# Shaping a minibinder against a nuclear transport factor 2 family protein

The target is a nuclear transport factor 2 family protein from Bacteroidota.

Target sequence: MKKALLLLLVAISTHGLLQAQTTEDSVKAAVNQLFEGMKTANAGLVKTAFADSAILQTIITRNKEGKTVIRNEAVSAFADFVGKQTAGAADERIQFETIRIDGPLASVWTPYKFYFNGQFSHCGVNSFQLVRLNGQWKIQYLIDTRRKDKCE

Starting minibinder: QSATAQFYMQMMLRLQKMRKKAKKQLKEAKKKGGGPAAKKLEKMLKILRKLLSAVFDMYQEQLEEEQEEEEEEEEEQ

The predicted pose of the binder on its target:
Amino acid sequence: MKKALLLLLVAISTHGLLQAQTTEDSVKAAVNQLFEGMKTANAGLVKTAFADSAILQTIITRNKEGKTVIRNEAVSAFADFVGKQTAGAADERIQFETIRIDGPLASVWTPYKFYFNGQFSHCGVNSFQLVRLNGQWKIQYLIDTRRKDKCE
Amino acid sequence: QSATAQFYMQMMLRLQKMRKKAKKQLKEAKKKGGGPAAKKLEKMLKILRKLLSAVFDMYQEQLEEEQEEEEEEEEEQ
């Protein structure tokens, strides 16, 4: 009786761990699809990584006045830029520092370094909000910082 | 996009084609034992990478300036 209860508790616990792992892996896969699309110059892969209503922004500090400004970019314009490049040109290398998941919501924090045609360009952090839509994780909001030094 | 931003885009595309061709030539030169031809191609690739980085930065800065100008015009209306 005690052995059967212990086996049941282990089975329940391992099922929950496997479910959490596969969900986290699917969130990572959605984020990685964006950067795979960038690296392969695949506009379609970039577009489908985003939800239809997605917002894409960059935080910019202008050195003259130290003023923080937000640059807005349409996903379609960003995807078009990517699609015009040669394969390997847009190479963003990330780390998954934090992943938080609550049902159909995921928040992902990725420090990054961006290389353009093999040359270091800038680094920063990507802050992602993803939503699970029809069983698929899509980027609903992406905002990043950019800097030329103090990269991790 | 403005004509200036499109110019930087075209420069990036041309430089990328030059880089791809030079990388192919370097691979072939290394199969033949390298030597002065490979060294020249390595120097050219280093220059192309730096030029591409600079033009990419100019393109991004141009887009930022264009958005700032549009926002200022809308606020003044």

All structures and changes in binding here come from computation, not experiment.

## Along the binder's two helices

The first mutant, Arg49→Gln in binder helix 2, is predicted to impair binding. Arginine rests against Gly118 in a target loop, whereas the shorter glutamine only grazes neighbouring Asn117 and Gln119. The binder's Leu52 and Leu63 also lose contact with target Phe116 and Arg71, respectively, so the cost may extend beyond this loop. The starting design stays.

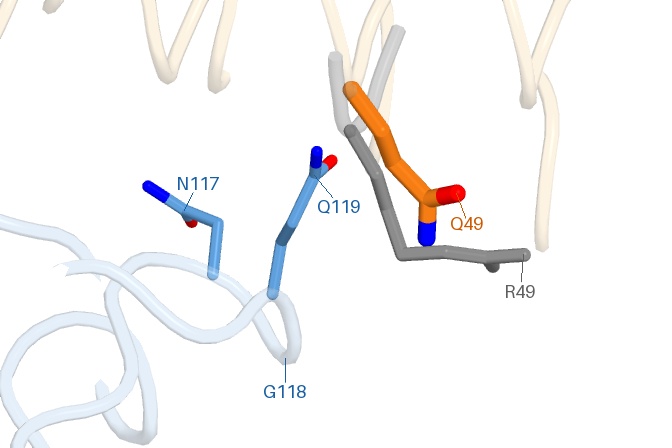
Arg49→Gln, with the old side chain in gray, the new one in orange and target Asn117, Gly118 and Gln119 in blue. Here and below, any dashes link polar atoms that lie close in one sampled model; a bond that most other predictions lack is treated as absent in the text.

Leu13→Met, in helix 1, comes out ahead in the prediction. Both side chains lie against Lys84 on a target helix, and binder Gln16 now also nestles against target Gln85. Flexible, unbranched methionine may fit along the lysine's hydrocarbon stem more easily than leucine does. Met13 is carried forward.

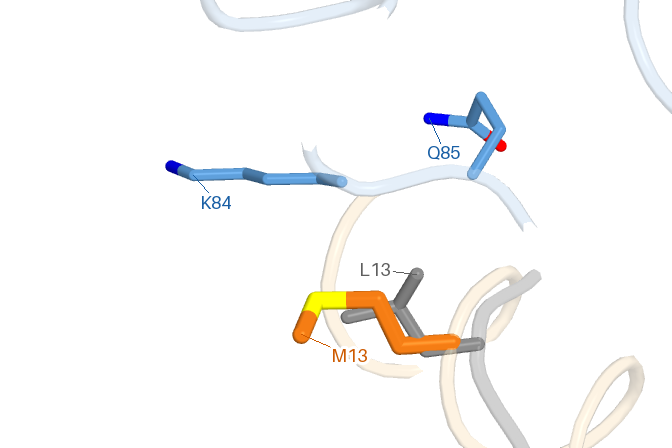
Leu13→Met beside target Lys84 and Gln85.

Lys20→Glu/Glu64→Asp is predicted to improve binding further. In helix 1, Lys20 has no steady partner, while Glu20 meets target Thr86. In helix 2, Glu64 leans on target Ile60 and Arg71; the shorter Asp64 keeps Ile60 and forms salt bridges with target Arg71 and Arg146. An acid suits these positively charged strand residues, but the substitutions arrive together, so neither can take the credit. Both join Met13 in the best design so far.

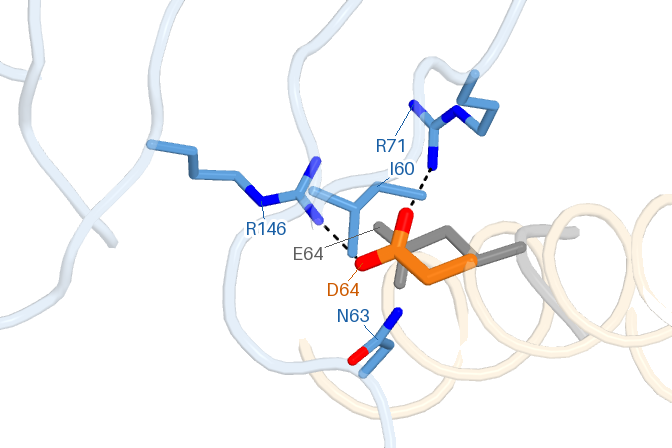
Glu64→Asp among target Ile60, Asn63, Arg71 and Arg146.

Farther along helix 2, Glu68→Leu leaves predicted binding about the same. Glutamate touches target Asn63 and Val69, while leucine touches Ile60, Arg62 and Val69. Giving this partly hydrophobic surface a hydrophobic partner brings no evident advantage, and Glu68 stays.

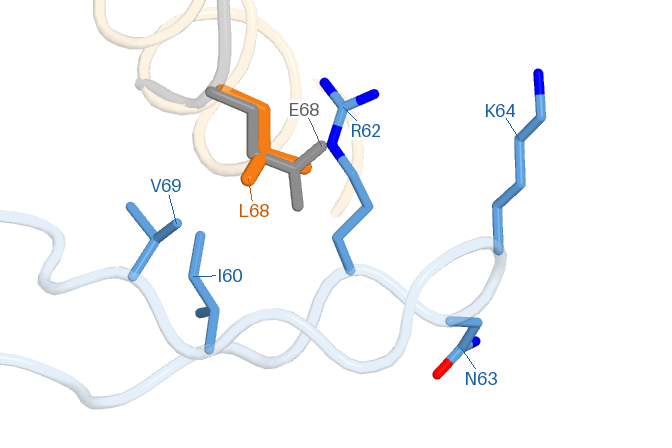
Glu68→Leu near target Ile60, Arg62, Asn63 and Val69.

## The aromatic patch and its neighbouring loop

Arg49→Gln/Phe56→Tyr comes out level with the best design so far in the prediction. Arg49, which now lies against target Gln119, gives way to a glutamine that only skims the loop. Tyr56 keeps phenylalanine's place on the target's aromatic patch of Phe81, Phe114 and Phe116, though it loses Ser121. Retaining a ring there may be why the change is tolerated. Neither substitution is kept.

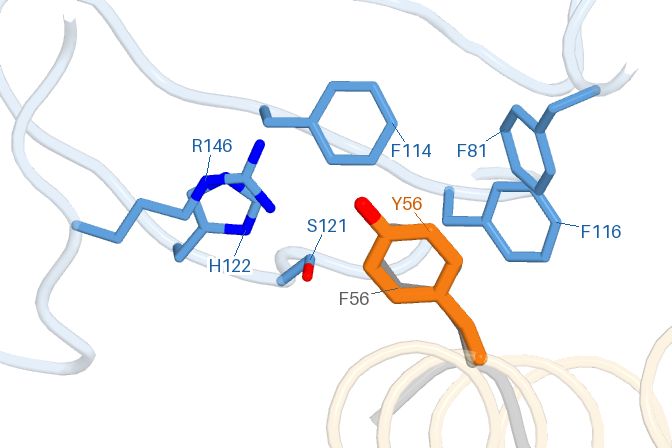
Phe56→Tyr against target Phe81, Phe114 and Phe116.

Arg49→Gln alone, made this time on the best design so far, has little predicted effect. Glutamine retains the contact with target Gln119 and adds a hydrogen bond to the backbone of Asn117, which may make up for the missing arginine. The same substitution is a predicted loss in the starting design, so its effect appears to depend on the surrounding sequence. Arg49 remains.

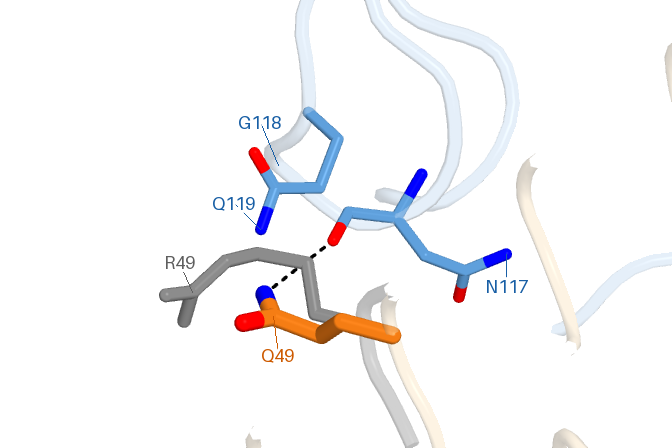
Arg49→Gln beside target Asn117, Gly118 and Gln119.

Phe56→Tyr by itself is also neutral in the prediction. Either ring contacts the target's aromatic patch and His122, and tyrosine again gives up Ser121. Its added hydroxyl finds no hydrogen bond on the target, suggesting that the ring does the work. The design keeps Phe56.

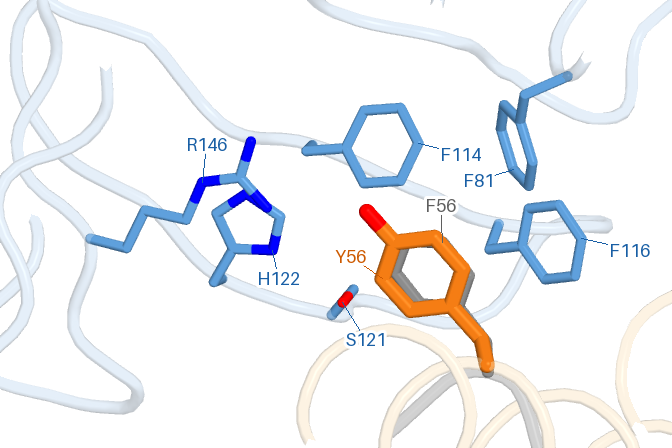
Phe56→Tyr with target Phe81, Phe114, Phe116, Ser121 and His122.

Gln16→Thr/Leu52→Asp brings a large predicted loss and is dropped. In helix 1, Gln16 hydrogen-bonds to target Gln85, Thr86 and Asn117, while the shorter threonine merely touches Thr86. In helix 2, Asp52 still meets target Phe116 and Asn117, as leucine does, but it puts a charge against a hydrophobic ring, where shedding water is costly. Either change could explain the loss, and this mutant cannot separate them.

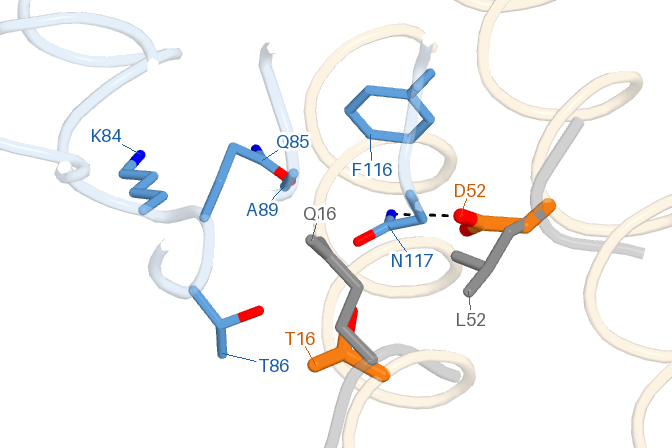
Gln16→Thr/Leu52→Asp near target Gln85, Thr86, Phe116 and Asn117.

## Polar positions around the patch

With Gln60→Glu in helix 2, predicted binding holds steady. Glutamine sits against target Arg146, and glutamate forms salt bridges with both Arg71 and Arg146. Meanwhile, binder Gln16 loses its hydrogen bond to target Asn117. That loss, or the cost of stripping water from a charge, may offset the new pairing. Gln60 is retained.

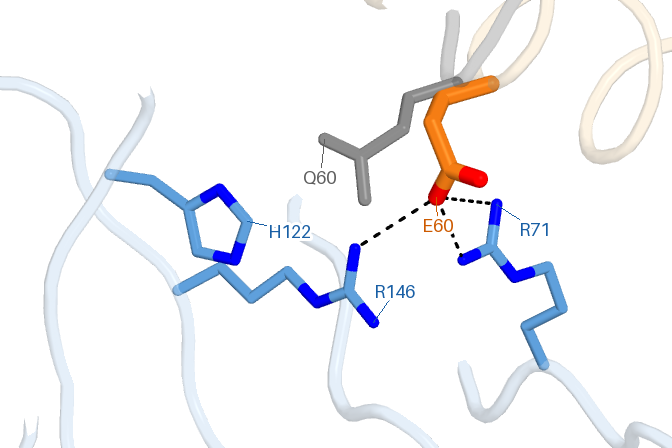
Gln60→Glu beside target Arg71, His122 and Arg146.

Gln25→Lys/Phe56→Tyr yields neither a predicted gain nor a loss. Position 25 in helix 1 has no lasting contact with the target in either form. Tyr56 lets go of target Ser121 and His122 but stays on the aromatic patch, which again suggests that those rings are its main partners. The pair is set aside.

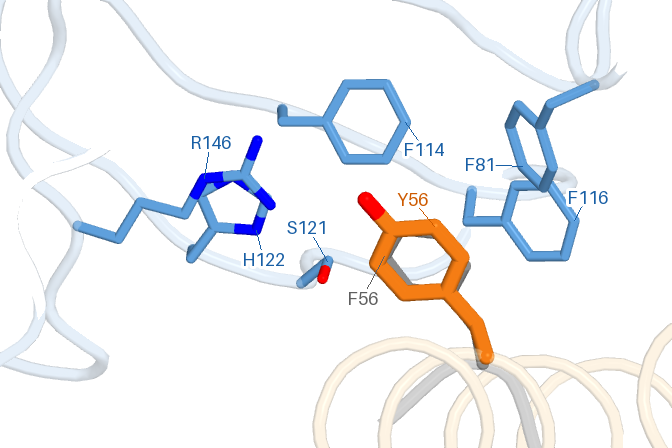
Phe56→Tyr with target Phe81, Phe114, Phe116 and nearby Ser121 and His122.

Glu20→Ala makes no appreciable difference to the prediction, and Glu20 stays. Alanine gives up the contact with target Thr86, so that contact seems dispensable. This does not settle the source of the earlier gain, because removing Lys20 could itself have helped.

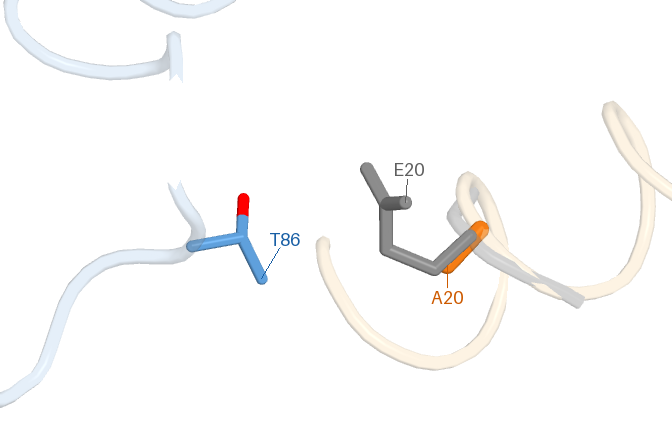
Glu20→Ala next to target Thr86.

The prediction for Arg19→Ala/Leu51→Glu roughly matches that for the best design so far. Alanine removes the hydrogen bond from helix 1's Arg19 to target Asn117, while position 51 in helix 2 has no steady target partner before or after. Water may readily replace the arginine's bond. Neither change is carried forward.

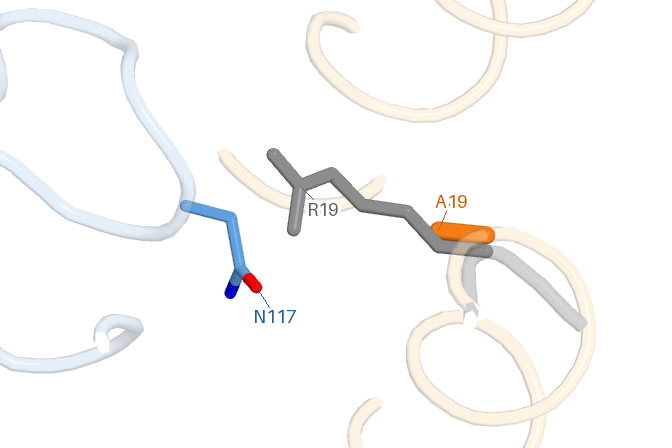
Arg19→Ala next to target Asn117.

## From the phenylalanines to the charged strands and loop

Met12→Ile, in helix 1, leaves predicted binding essentially unchanged. Methionine spans target Phe81 and Phe116, whereas the shorter, branched isoleucine reaches only Phe116. Binder Leu52 also loses its contact with that ring. The patch seems to tolerate some rearrangement among hydrophobic side chains, but with nothing gained, Met12 stays.

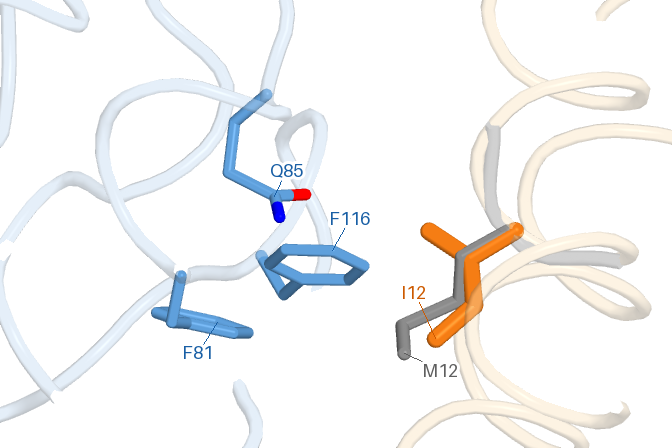
Met12→Ile near target Phe81, Gln85 and Phe116.

Asp64→Ile comes out about even in the prediction and is not adopted. Isoleucine keeps the contact with target Ile60 but cannot form aspartate's salt bridges to Arg71 and Arg146. Hydrophobic contact, together with a new salt bridge from binder Glu68 to target Arg62, may compensate. Position 64 apparently does not require an acid.

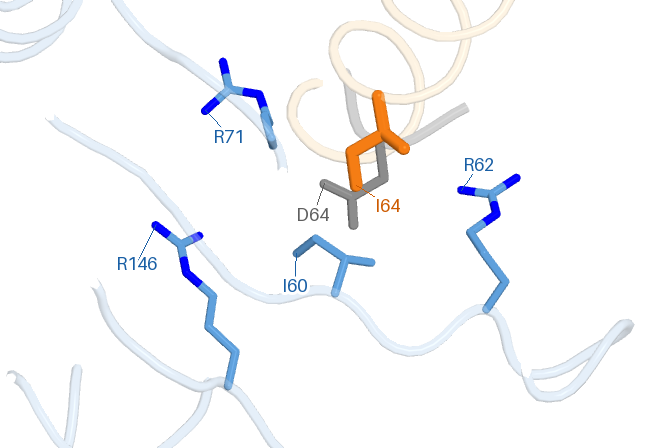
Asp64→Ile among target Ile60, Arg62, Arg71 and Arg146.

Leu52→Gln/Asp64→Glu is predicted to impair binding severely and is discarded. Beforehand, Leu52 touches target Phe116 and Asn117, and Asp64 pairs with target Arg71 and Arg146. Afterwards the binder cannot be placed reliably, so there are no new contacts to interpret. Earlier designs accommodate Glu64, which casts suspicion on the polar glutamine at 52 without isolating it.

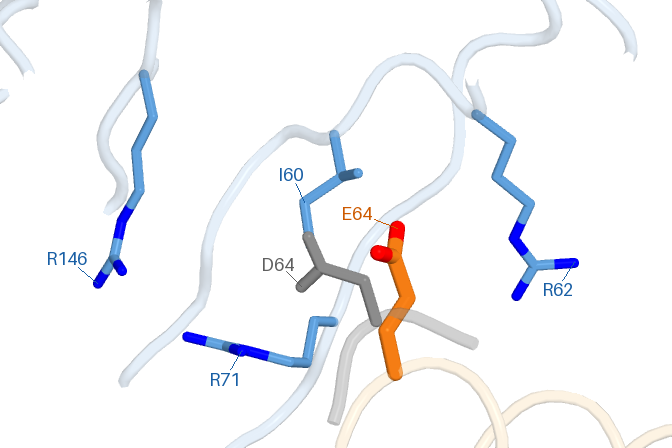
Asp64→Glu with target Ile60, Arg62, Arg71 and Arg146.

Leu52→Tyr comes out far behind in the prediction. Again no dependable bound arrangement emerges, so contacts cannot explain the result, but here a single substitution is responsible. Tyrosine may be too bulky, or its hydroxyl too polar, for leucine's space beside target Phe116 and Asn117. A need for a moderately sized, nonpolar side chain would also fit the aspartate and glutamine mutants. Leu52 stays.

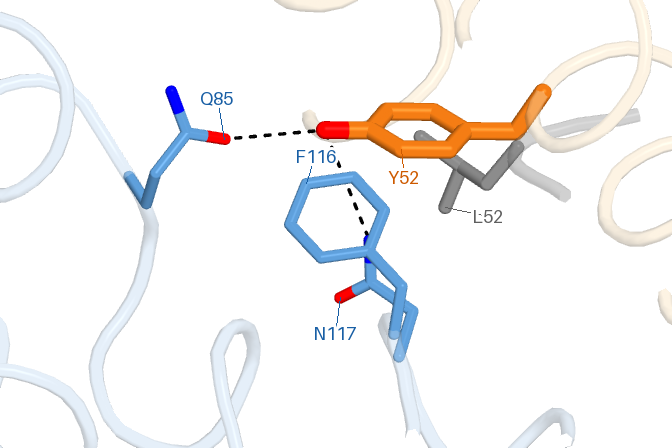
Leu52→Tyr with target Gln85, Phe116 and Asn117.

Glu72→Arg, a charge reversal toward the end of helix 2, leaves predicted binding where it is. Glutamate's salt bridge with target Lys64 disappears, and arginine only brushes target Glu65. This outlying charge pair probably contributes little, and the substitution is not kept.

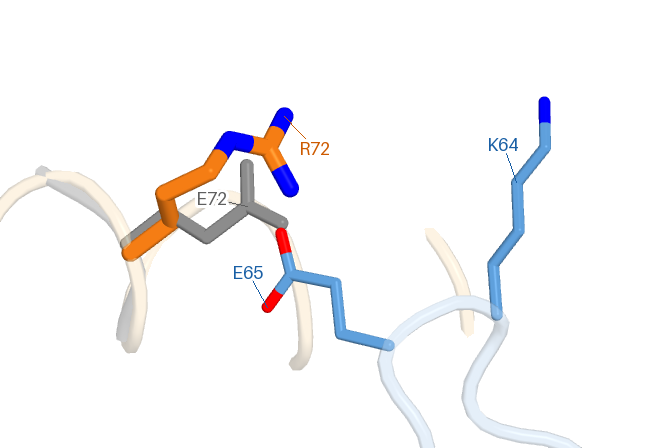
Glu72→Arg near target Lys64 and Glu65.

## The whole interface

The best design overall carries Leu13→Met/Lys20→Glu/Glu64→Asp. It shows a large predicted gain over the start, and its interface is modelled with confidence.

Final sequence: QSATAQFYMQMMMRLQKMREKAKKQLKEAKKKGGGPAAKKLEKMLKILRKLLSAVFDMYQEQLDEEQEEEEEEEEEQ

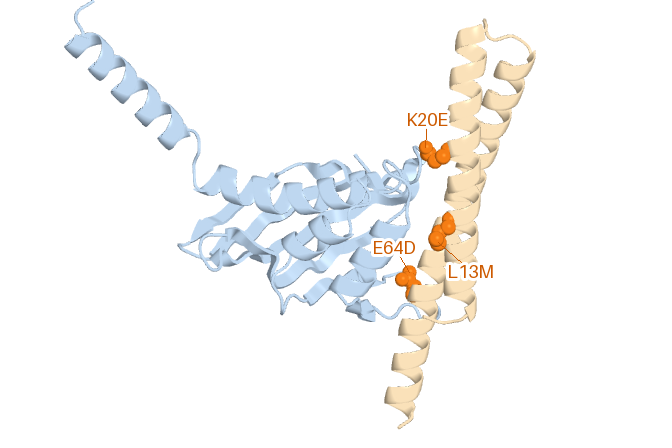
The final complex, with the target in pale blue, the binder in pale orange and the substituted Met13, Glu20 and Asp64 as orange spheres.

The predictions favor a binder that covers the target's Phe81, Phe114 and Phe116 with hydrophobic side chains, here Met9, Met12, Leu52, Phe56 and Tyr59. Binder position 52 is the most sensitive of those tested and favors leucine. Position 56 accepts phenylalanine or tyrosine, position 12 accepts methionine or isoleucine, and position 13 prefers methionine to leucine against target Lys84.

Around that core, the favored design uses the long, polar Gln16 to hydrogen-bond with target Gln85 and Thr86. It also combines Glu20 with an Asp64 facing target Arg71 and Arg146, although either acid can be replaced individually. Extra salt bridges from binder position 60 bring no predicted benefit, and the polar contacts of positions 19 and 72 appear optional. Above all, the predictions argue against a bulky ring at position 52 and, less directly, against putting a charged or polar residue there or shortening Gln16.